Biochemist: The target is a YCII-related domain-containing protein from Actinomycetes, possibly just one domain of it.

Its sequence is: MRMAYFAVQYVYSSDAELVARVRPEHRVYLRSLVEAGSLKASGPYVGADRDSALLIFSADNVDQVRALVADDPMSVNDVLDSLTITEWNPLLGVFAS

The starting antibody Fv is: VH: QVQLVQSGAEVKKPGSSVKVSCKASGGTLRNSAISWVRQAPGQGLEWMGRIIFKSGTTNYAQKFQGRVTITADKSTSTAYMELSSLRSEDTAVYYCARSLDLFDGGPPIQIFRVWGQGTAVTVSS VL: DIQMTQSPSSLSASVGDRVTITCRASQSISSLLSWYQQKPGKAPKLLIYAASILRSGVPSRFSGSGSGTDFTLTITSLQPEDFATYYCQQDYSDPVTFGQGTKVEIK

Co-folded model of the target and the binder:
Amino acid sequence: MRMAYFAVQYVYSSDAELVARVRPEHRVYLRSLVEAGSLKASGPYVGADRDSALLIFSADNVDQVRALVADDPMSVNDVLDSLTITEWNPLLGVFAS
Amino acid sequence: QVQLVQSGAEVKKPGSSVKVSCKASGGTLRNSAISWVRQAPGQGLEWMGRIIFKSGTTNYAQKFQGRVTITADKSTSTAYMELSSLRSEDTAVYYCARSLDLFDGGPPIQIFRVWGQGTAVTVSS
Amino acid sequence: DIQMTQSPSSLSASVGDRVTITCRASQSISSLLSWYQQKPGKAPKLLIYAASILRSGVPSRFSGSGSGTDFTLTITSLQPEDFATYYCQQDYSDPVTFGQGTKVEIK
Repeated sequence: MRMAYFAVQYVYSSDAELVARVRPEHRVYLRSLVEAGSLKASGPYVGADRDSALLIFSADNVDQVRALVADDPMSVNDVLDSLTITEWNPLLGVFAS
Repeated sequence: QVQLVQSGAEVKKPGSSVKVSCKASGGTLRNSAISWVRQAPGQGLEWMGRIIFKSGTTNYAQKFQGRVTITADKSTSTAYMELSSLRSEDTAVYYCARSLDLFDGGPPIQIFRVWGQGTAVTVSS
Repeated sequence: DIQMTQSPSSLSASVGDRVTITCRASQSISSLLSWYQQKPGKAPKLLIYAASILRSGVPSRFSGSGSGTDFTLTITSLQPEDFATYYCQQDYSDPVTFGQGTKVEIK
């Protein structure tokens, strides 16, 4: 099986109190994914029009990424307005082989 | 964490209908799909269909098409399953199960992380 | 419809045994397979999703593997609380389908 990278973008609810309430549990979950090797990077966009974030996953296929995102406290607690998952081929930089 | 609480056991006569409720507690079902899965005594699990809460879209297994109706009440975070023209072979425990709608343009992920406690329905003369 | 076939239908085992249950799909389902544990009178409990991802809080003695059509659930050291019926489930296409179940009994 060949691992691939996926760029996931979260768009958070405009309910800032809800987002803030769930964020600690979300960060615990993301740390567990970093330890497992499935999450390579995560962080909020700075200065974006909407509260949003980029997450970089390493997984066998998009179905695994969708399953991992579904387990995120942000998904479980209905904190996301939307998200996108796009397979990403890192040709240059720290993710390139 | 969302929990699912189902209505109580029912005893029904052949030819009648049953309507089972599944109510969320500890959260809402806006980002959810609710599936109904039944289990006859001593038998395996059988998916009947689902409703996607946000859109109201329903999908039914062909075996149940025409007899099952799944509905949702967004204001009470409750899903319902109604099965008509009951027969003795419809005797089973009926579960509701939650999966997530990711709002990513794809279908709901049918991974059932949360289940109701089940509703026993007995169909007998 | 995608038929899910489990083997064996039942097995007897002792505490400490390694148990292997297989699930075969009638066509490729990629990695879109979940495993559930069910005890009598209780709702099913999700153990593994996406073929190999262990749900948080599930003991590490449980593991899953496979892709395509052939999948395996392994319990590496059976404990008293593991005597139950196990089901696989695909969500590759509608209708969602389950395997017929594997009952794990105490020897």

Where is the site?

Structural biologist: Mostly on a helical surface running from target Asp63 to Asn77, with neighbouring loop and strand residues such as Asp78 and Leu83. Antibody residues are marked heavy or light and numbered sequentially along each chain. All structures and binding changes here are computed predictions, not observations.

Biochemist: What about heavy asparagine 31 to glutamate?

Structural biologist: In CDR-H1, this asparagine hydrogen-bonds to the target's Ser75 backbone and rests against Asp78. The swap is expected to hurt. No reliable pose emerges, though repulsion from target Asp78 is plausible. The starting design remains the current lead.

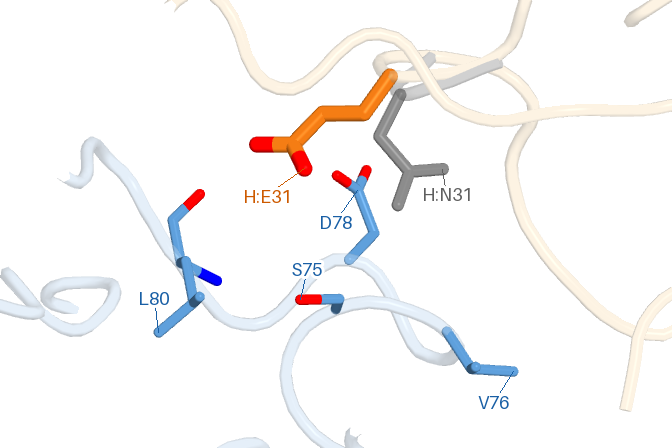
Heavy asparagine 31 (gray) to glutamate (orange), with target Ser75, Val76, Asp78 and Leu80 in blue. The close-ups each come from a single predicted structure, whose polar contacts are dashed; the discussion ignores those that don't recur across predictions.

Biochemist: And heavy leucine 100 to isoleucine?

Structural biologist: This CDR-H3 leucine touches target Ala70, Ser75 and Val76. The mutant is predicted to bind better and becomes the current lead. Isoleucine keeps only the Ala70 contact, so contacts don't explain the gain; branching nearer the backbone may steady the loop.

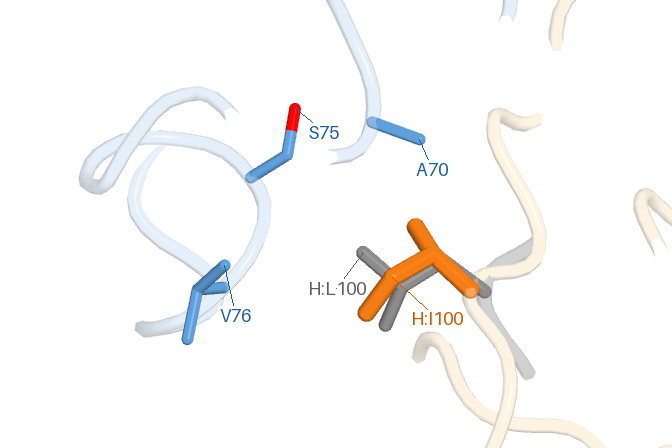
Heavy leucine 100 to isoleucine, beside target Ala70, Ser75 and Val76.

Biochemist: Light leucine 32 to valine?

Structural biologist: This CDR-L1 leucine lies against target Asp63. Predicted binding is essentially unchanged, so the current lead stays. Valine makes the same contact, suggesting the extra length is dispensable.

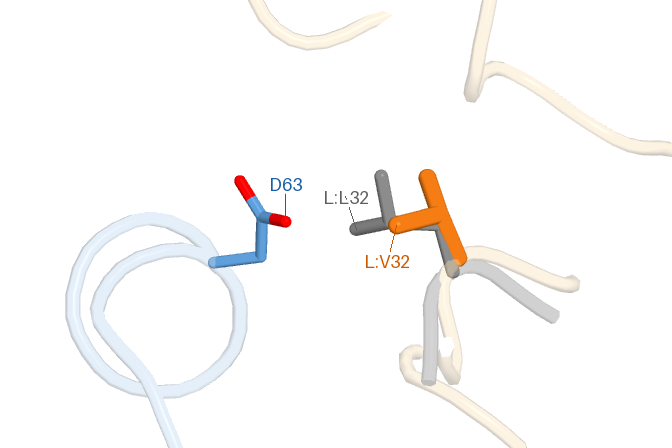
Light leucine 32 to valine, beside target Asp63.

Biochemist: Heavy isoleucine 100 to threonine?

Structural biologist: Isoleucine sits on target Ala70. The swap is expected to reduce affinity. Threonine still reaches Ala70, but heavy Arg98 loses its hydrogen bond to the target's Val76 backbone. Threonine branches similarly, so hydrophobicity probably matters too.

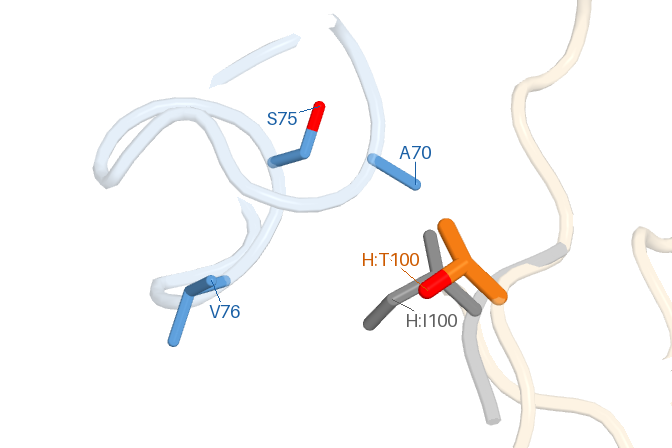
Heavy isoleucine 100 to threonine, near target Ala70, Ser75 and Val76.

Biochemist: What about heavy arginine 113 to phenylalanine with light leucine 32 to valine?

Structural biologist: The CDR-H3 arginine hydrogen-bonds to the target's Ala67 backbone, touches Ala70 and Asp71, and forms a salt bridge with Asp71. The leucine meets target Asp63. The modelled interface improves, and both swaps enter the current lead. Phenylalanine covers target Ala70 and Asp71 without the polar bonds, while valine keeps its contact. Since valine alone was neutral, phenylalanine probably supplies the gain, perhaps being easier to bury than arginine.

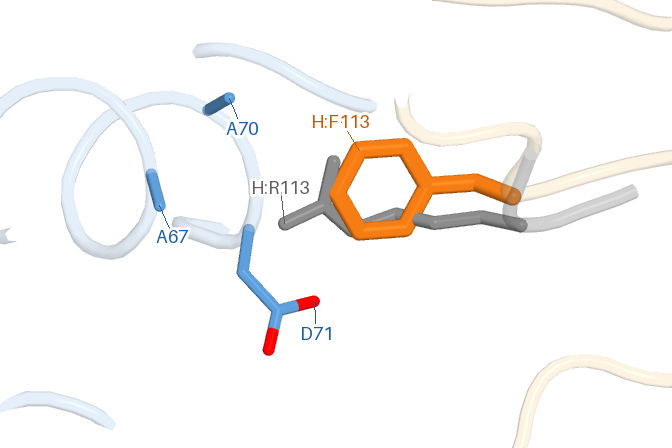
Heavy arginine 113 to phenylalanine, with target Ala67, Ala70 and Asp71.

Biochemist: Light tyrosine 49 to arginine?

Structural biologist: This framework tyrosine lies across target Ala67 and Asp71, hydrogen-bonding to the latter. The mutant is a far poorer predicted binder. Arginine forms a salt bridge with Asp71 but leaves Ala67, while light Ser31 gains a hydrogen bond to target Asn61. Apparently neither bond replaces the ring's packing.

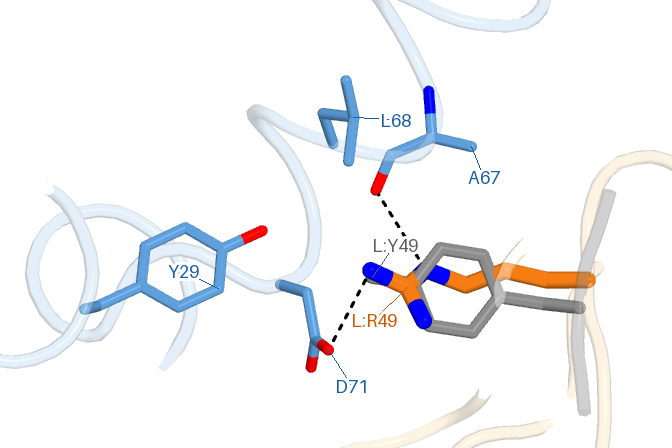
Light tyrosine 49 to arginine, with target Tyr29, Ala67, Leu68 and Asp71.

Biochemist: Heavy isoleucine 100 to leucine plus heavy isoleucine 111 to proline?

Structural biologist: These CDR-H3 residues contact target Ala70 and Ala67, respectively. The modelled interface deteriorates sharply. Leucine regains target Ser75 and Val76, but proline makes no lasting contact, and heavy Leu102 loses target Val69. Proline may distort the loop, although leucine was already the less favored choice.

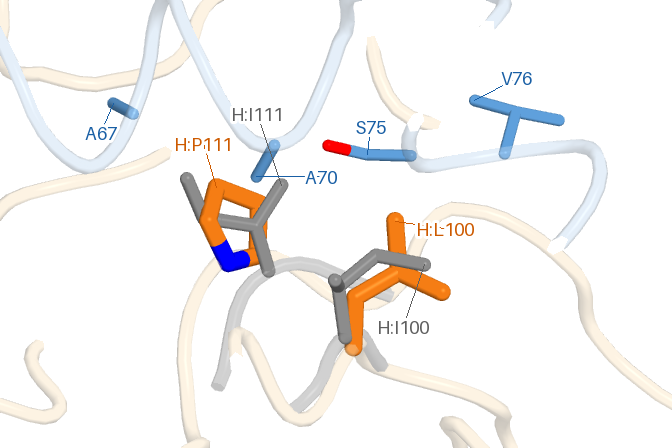
Heavy isoleucine 100 to leucine and isoleucine 111 to proline, with target Ala67, Ala70, Ser75 and Val76.

Biochemist: How about light tyrosine 49 to threonine?

Structural biologist: That removes the ring over target Ala67 and the hydroxyl bonded to Asp71. It is expected to hurt greatly. Threonine only grazes Ala67 and seems too short to do either job.

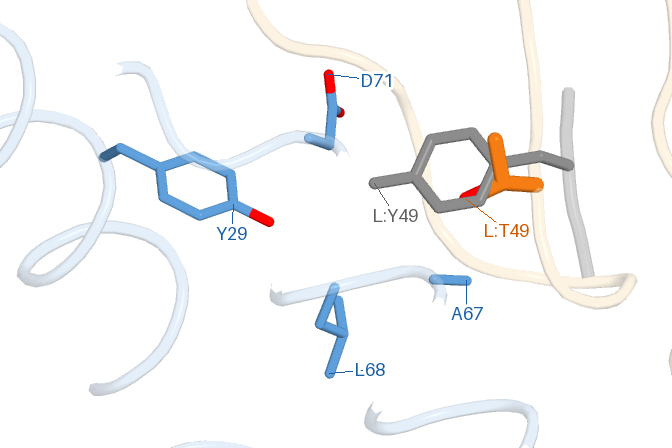
Light tyrosine 49 to threonine, with target Tyr29, Ala67, Leu68 and Asp71.

Biochemist: Heavy glycine 106 to glutamate?

Structural biologist: This CDR-H3 glycine hardly reaches target Arg66. The swap is expected to enhance affinity and joins the current lead. Glutamate settles against Arg66; opposite charges may help, though no salt bridge is predicted.

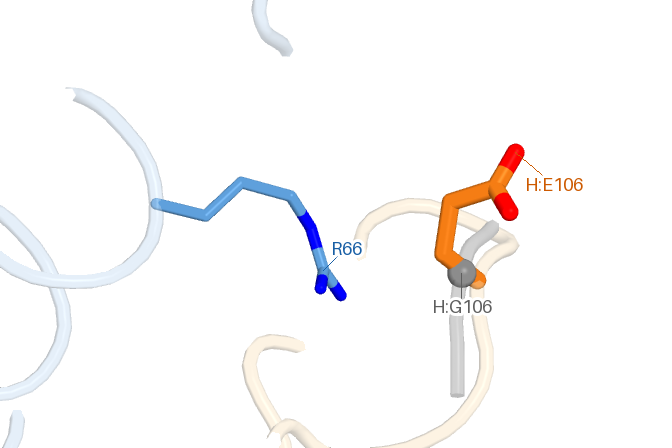
Heavy glycine 106 to glutamate, beside target Arg66.

Biochemist: Heavy isoleucine 100 to histidine with light serine 31 to asparagine?

Structural biologist: Isoleucine contacts target Ala70, and the CDR-L1 serine brushes target Asn61. This mutant is predicted to bind much worse. Its pose is uncertain. Polar histidine may fit poorly, but the swaps' effects can't be separated.

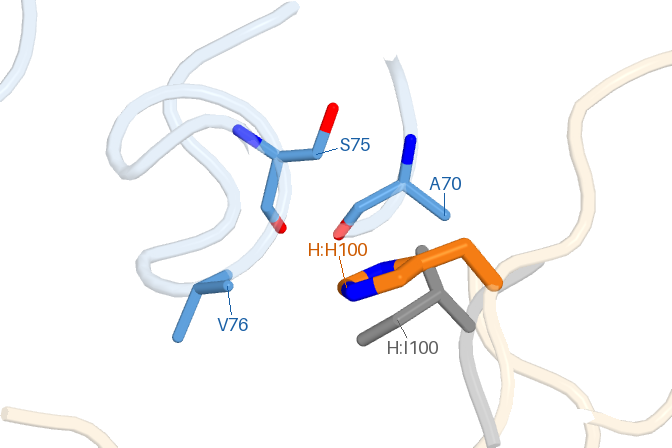
Heavy isoleucine 100 to histidine, near target Ala70, Ser75 and Val76.

Biochemist: What does heavy arginine 30 to lysine do?

Structural biologist: This CDR-H1 arginine leans on target Asp78 and forms a salt bridge with it. The swap is expected to reduce affinity greatly. There is no dependable pose, but charge alone seems insufficient; arginine's reach and forked tip may matter.

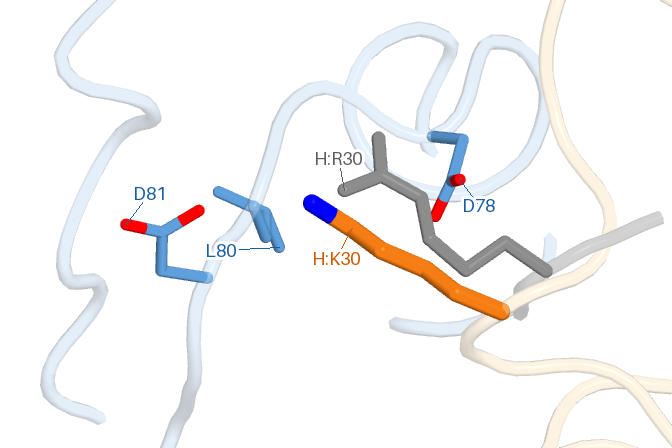
Heavy arginine 30 to lysine, with target Asp78, Leu80 and Asp81.

Biochemist: Heavy phenylalanine 113 to aspartate?

Structural biologist: The ring covers target Ala70 and Asp71. The modelled interface deteriorates badly. Aspartate merely skims target Val76. Heavy Thr28 loses its hydrogen bond to target Asp78, heavy Arg30 its packing there, and heavy Arg98 its bond to the target's Val76 backbone. Repulsion from Asp71 may unsettle the whole region.

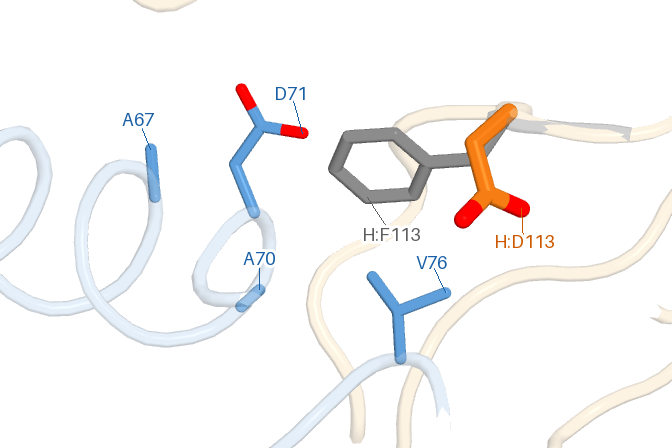
Heavy phenylalanine 113 to aspartate, with target Ala67, Ala70, Asp71 and Val76.

Biochemist: Heavy leucine 102 to tyrosine?

Structural biologist: In the current lead, this CDR-H3 leucine nestles among target Arg66, Val69, Ala70 and Leu83. The mutant is a much poorer predicted binder. It can't be placed reliably; tyrosine may be too bulky.

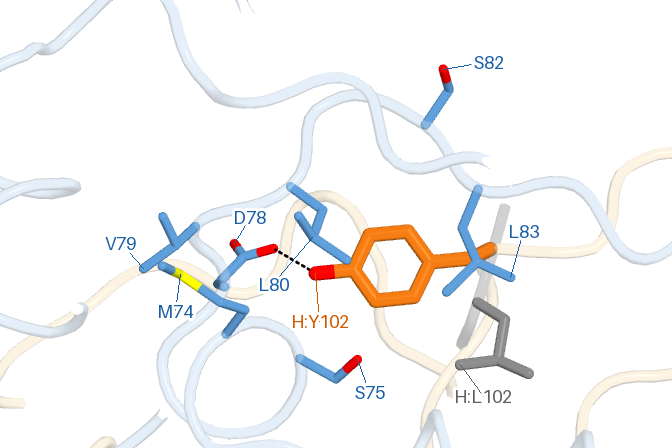
Heavy leucine 102 to tyrosine, with target residues including Met74, Ser75 and Leu83.

Biochemist: And heavy isoleucine 100 to leucine with light serine 30 to threonine?

Structural biologist: Isoleucine rests on target Ala70, while the CDR-L1 serine grazes target Asn61 and Asp63. Together the swaps are expected to hurt severely. No trustworthy pose explains why. The result fits the earlier preference for isoleucine, but threonine may contribute.

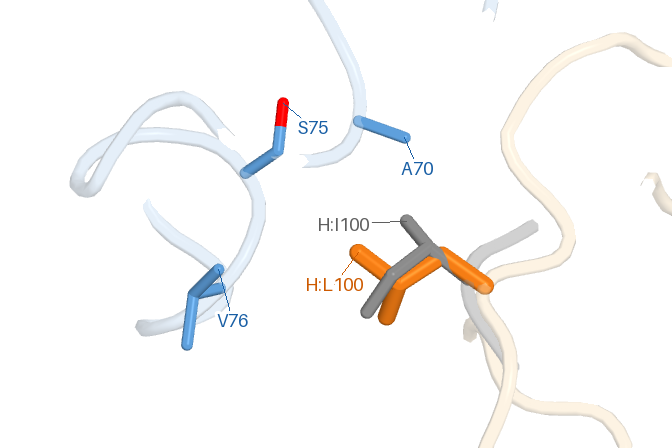
Heavy isoleucine 100 to leucine, near target Ala70, Ser75 and Val76.

Biochemist: Light arginine 55 to histidine?

Structural biologist: This CDR-L2 arginine has only glancing contact with target Asp71. The mutant is predicted to bind far worse. Histidine's contact is equally faint, so contacts offer no explanation. Longer-range attraction to the acidic surface may be lost.

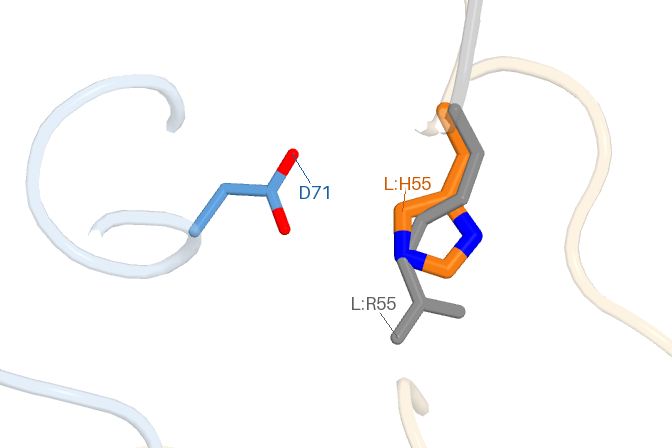
Light arginine 55 to histidine, near target Asp71.

Biochemist: Light alanine 50 to leucine?

Structural biologist: This CDR-L2 alanine just brushes target Gln64 and Ala67. The modelled interface deteriorates greatly. Leucine presses against both, and the antibody shifts. Heavy Val2 and Thr28 gain backbone hydrogen bonds to target Asn77 and Asp78, respectively, but heavy Asn31 loses target Ser75 and Asp78, and heavy Leu102 loses target Arg66. The added bulk probably acts as a wedge.

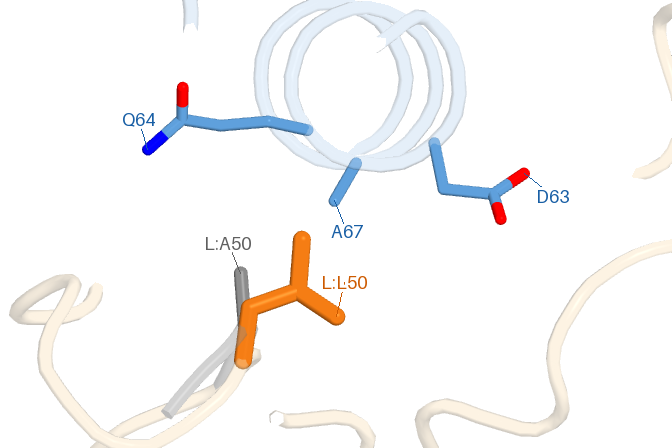
Light alanine 50 to leucine, with target Asp63, Gln64 and Ala67.

Biochemist: Heavy phenylalanine 103 to alanine plus light serine 30 to tyrosine?

Structural biologist: The CDR-H3 phenylalanine skims target Leu80 through Leu83, and the serine lightly meets target Asn61 and Asp63. This is a far poorer predicted binder. Alanine touches target Ser82 and pairs its backbone with Leu83, while tyrosine finds no stable partner. Heavy Thr28 trades its hydrogen bond to target Asp78 for simple packing. Either swap could be responsible.

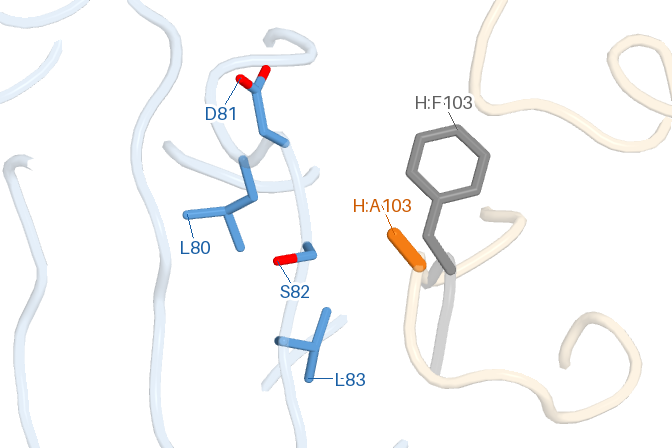
Heavy phenylalanine 103 to alanine, with target Leu80, Asp81, Ser82 and Leu83.

Biochemist: Which design comes out best overall?

Structural biologist: The one combining heavy leucine 100 to isoleucine, heavy glycine 106 to glutamate, heavy arginine 113 to phenylalanine and light leucine 32 to valine. It is predicted to bind far better than the start, with a confidently modelled interface.

Its sequence is: VH: QVQLVQSGAEVKKPGSSVKVSCKASGGTLRNSAISWVRQAPGQGLEWMGRIIFKSGTTNYAQKFQGRVTITADKSTSTAYMELSSLRSEDTAVYYCARSIDLFDGEPPIQIFFVWGQGTAVTVSS VL: DIQMTQSPSSLSASVGDRVTITCRASQSISSVLSWYQQKPGKAPKLLIYAASILRSGVPSRFSGSGSGTDFTLTITSLQPEDFATYYCQQDYSDPVTFGQGTKVEIK

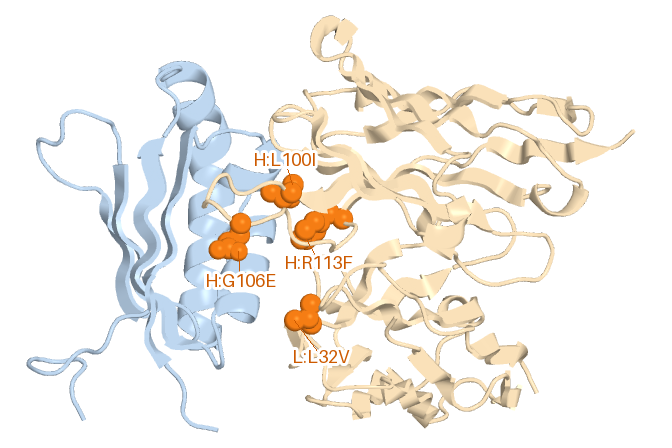
The final complex, with the target pale blue, the antibody pale orange and the changed side chains as orange spheres.

Biochemist: So what does this target want from a binder?

Structural biologist: The predictions favor hydrophobic cover over target Ala67 and Ala70, supplied by heavy Ile100, Leu102, Ile111 and Phe113, with light Tyr49 adding a ring and a hydrogen bond to target Asp71. Around target Arg66 they favor acidic side chains, heavy Asp104 for its salt bridge and heavy Glu106 for packing. Near target Asp78 they favor keeping heavy Arg30 and Asn31. Light position 32 accepts leucine or valine.

They argue against acids at heavy 31 or 113, polar residues at heavy 100, extra bulk at heavy 102 or light 50, and replacing light Tyr49 or Arg55. Beside target Asp71, they favor aromatic packing over a salt bridge at both heavy 113 and light 49.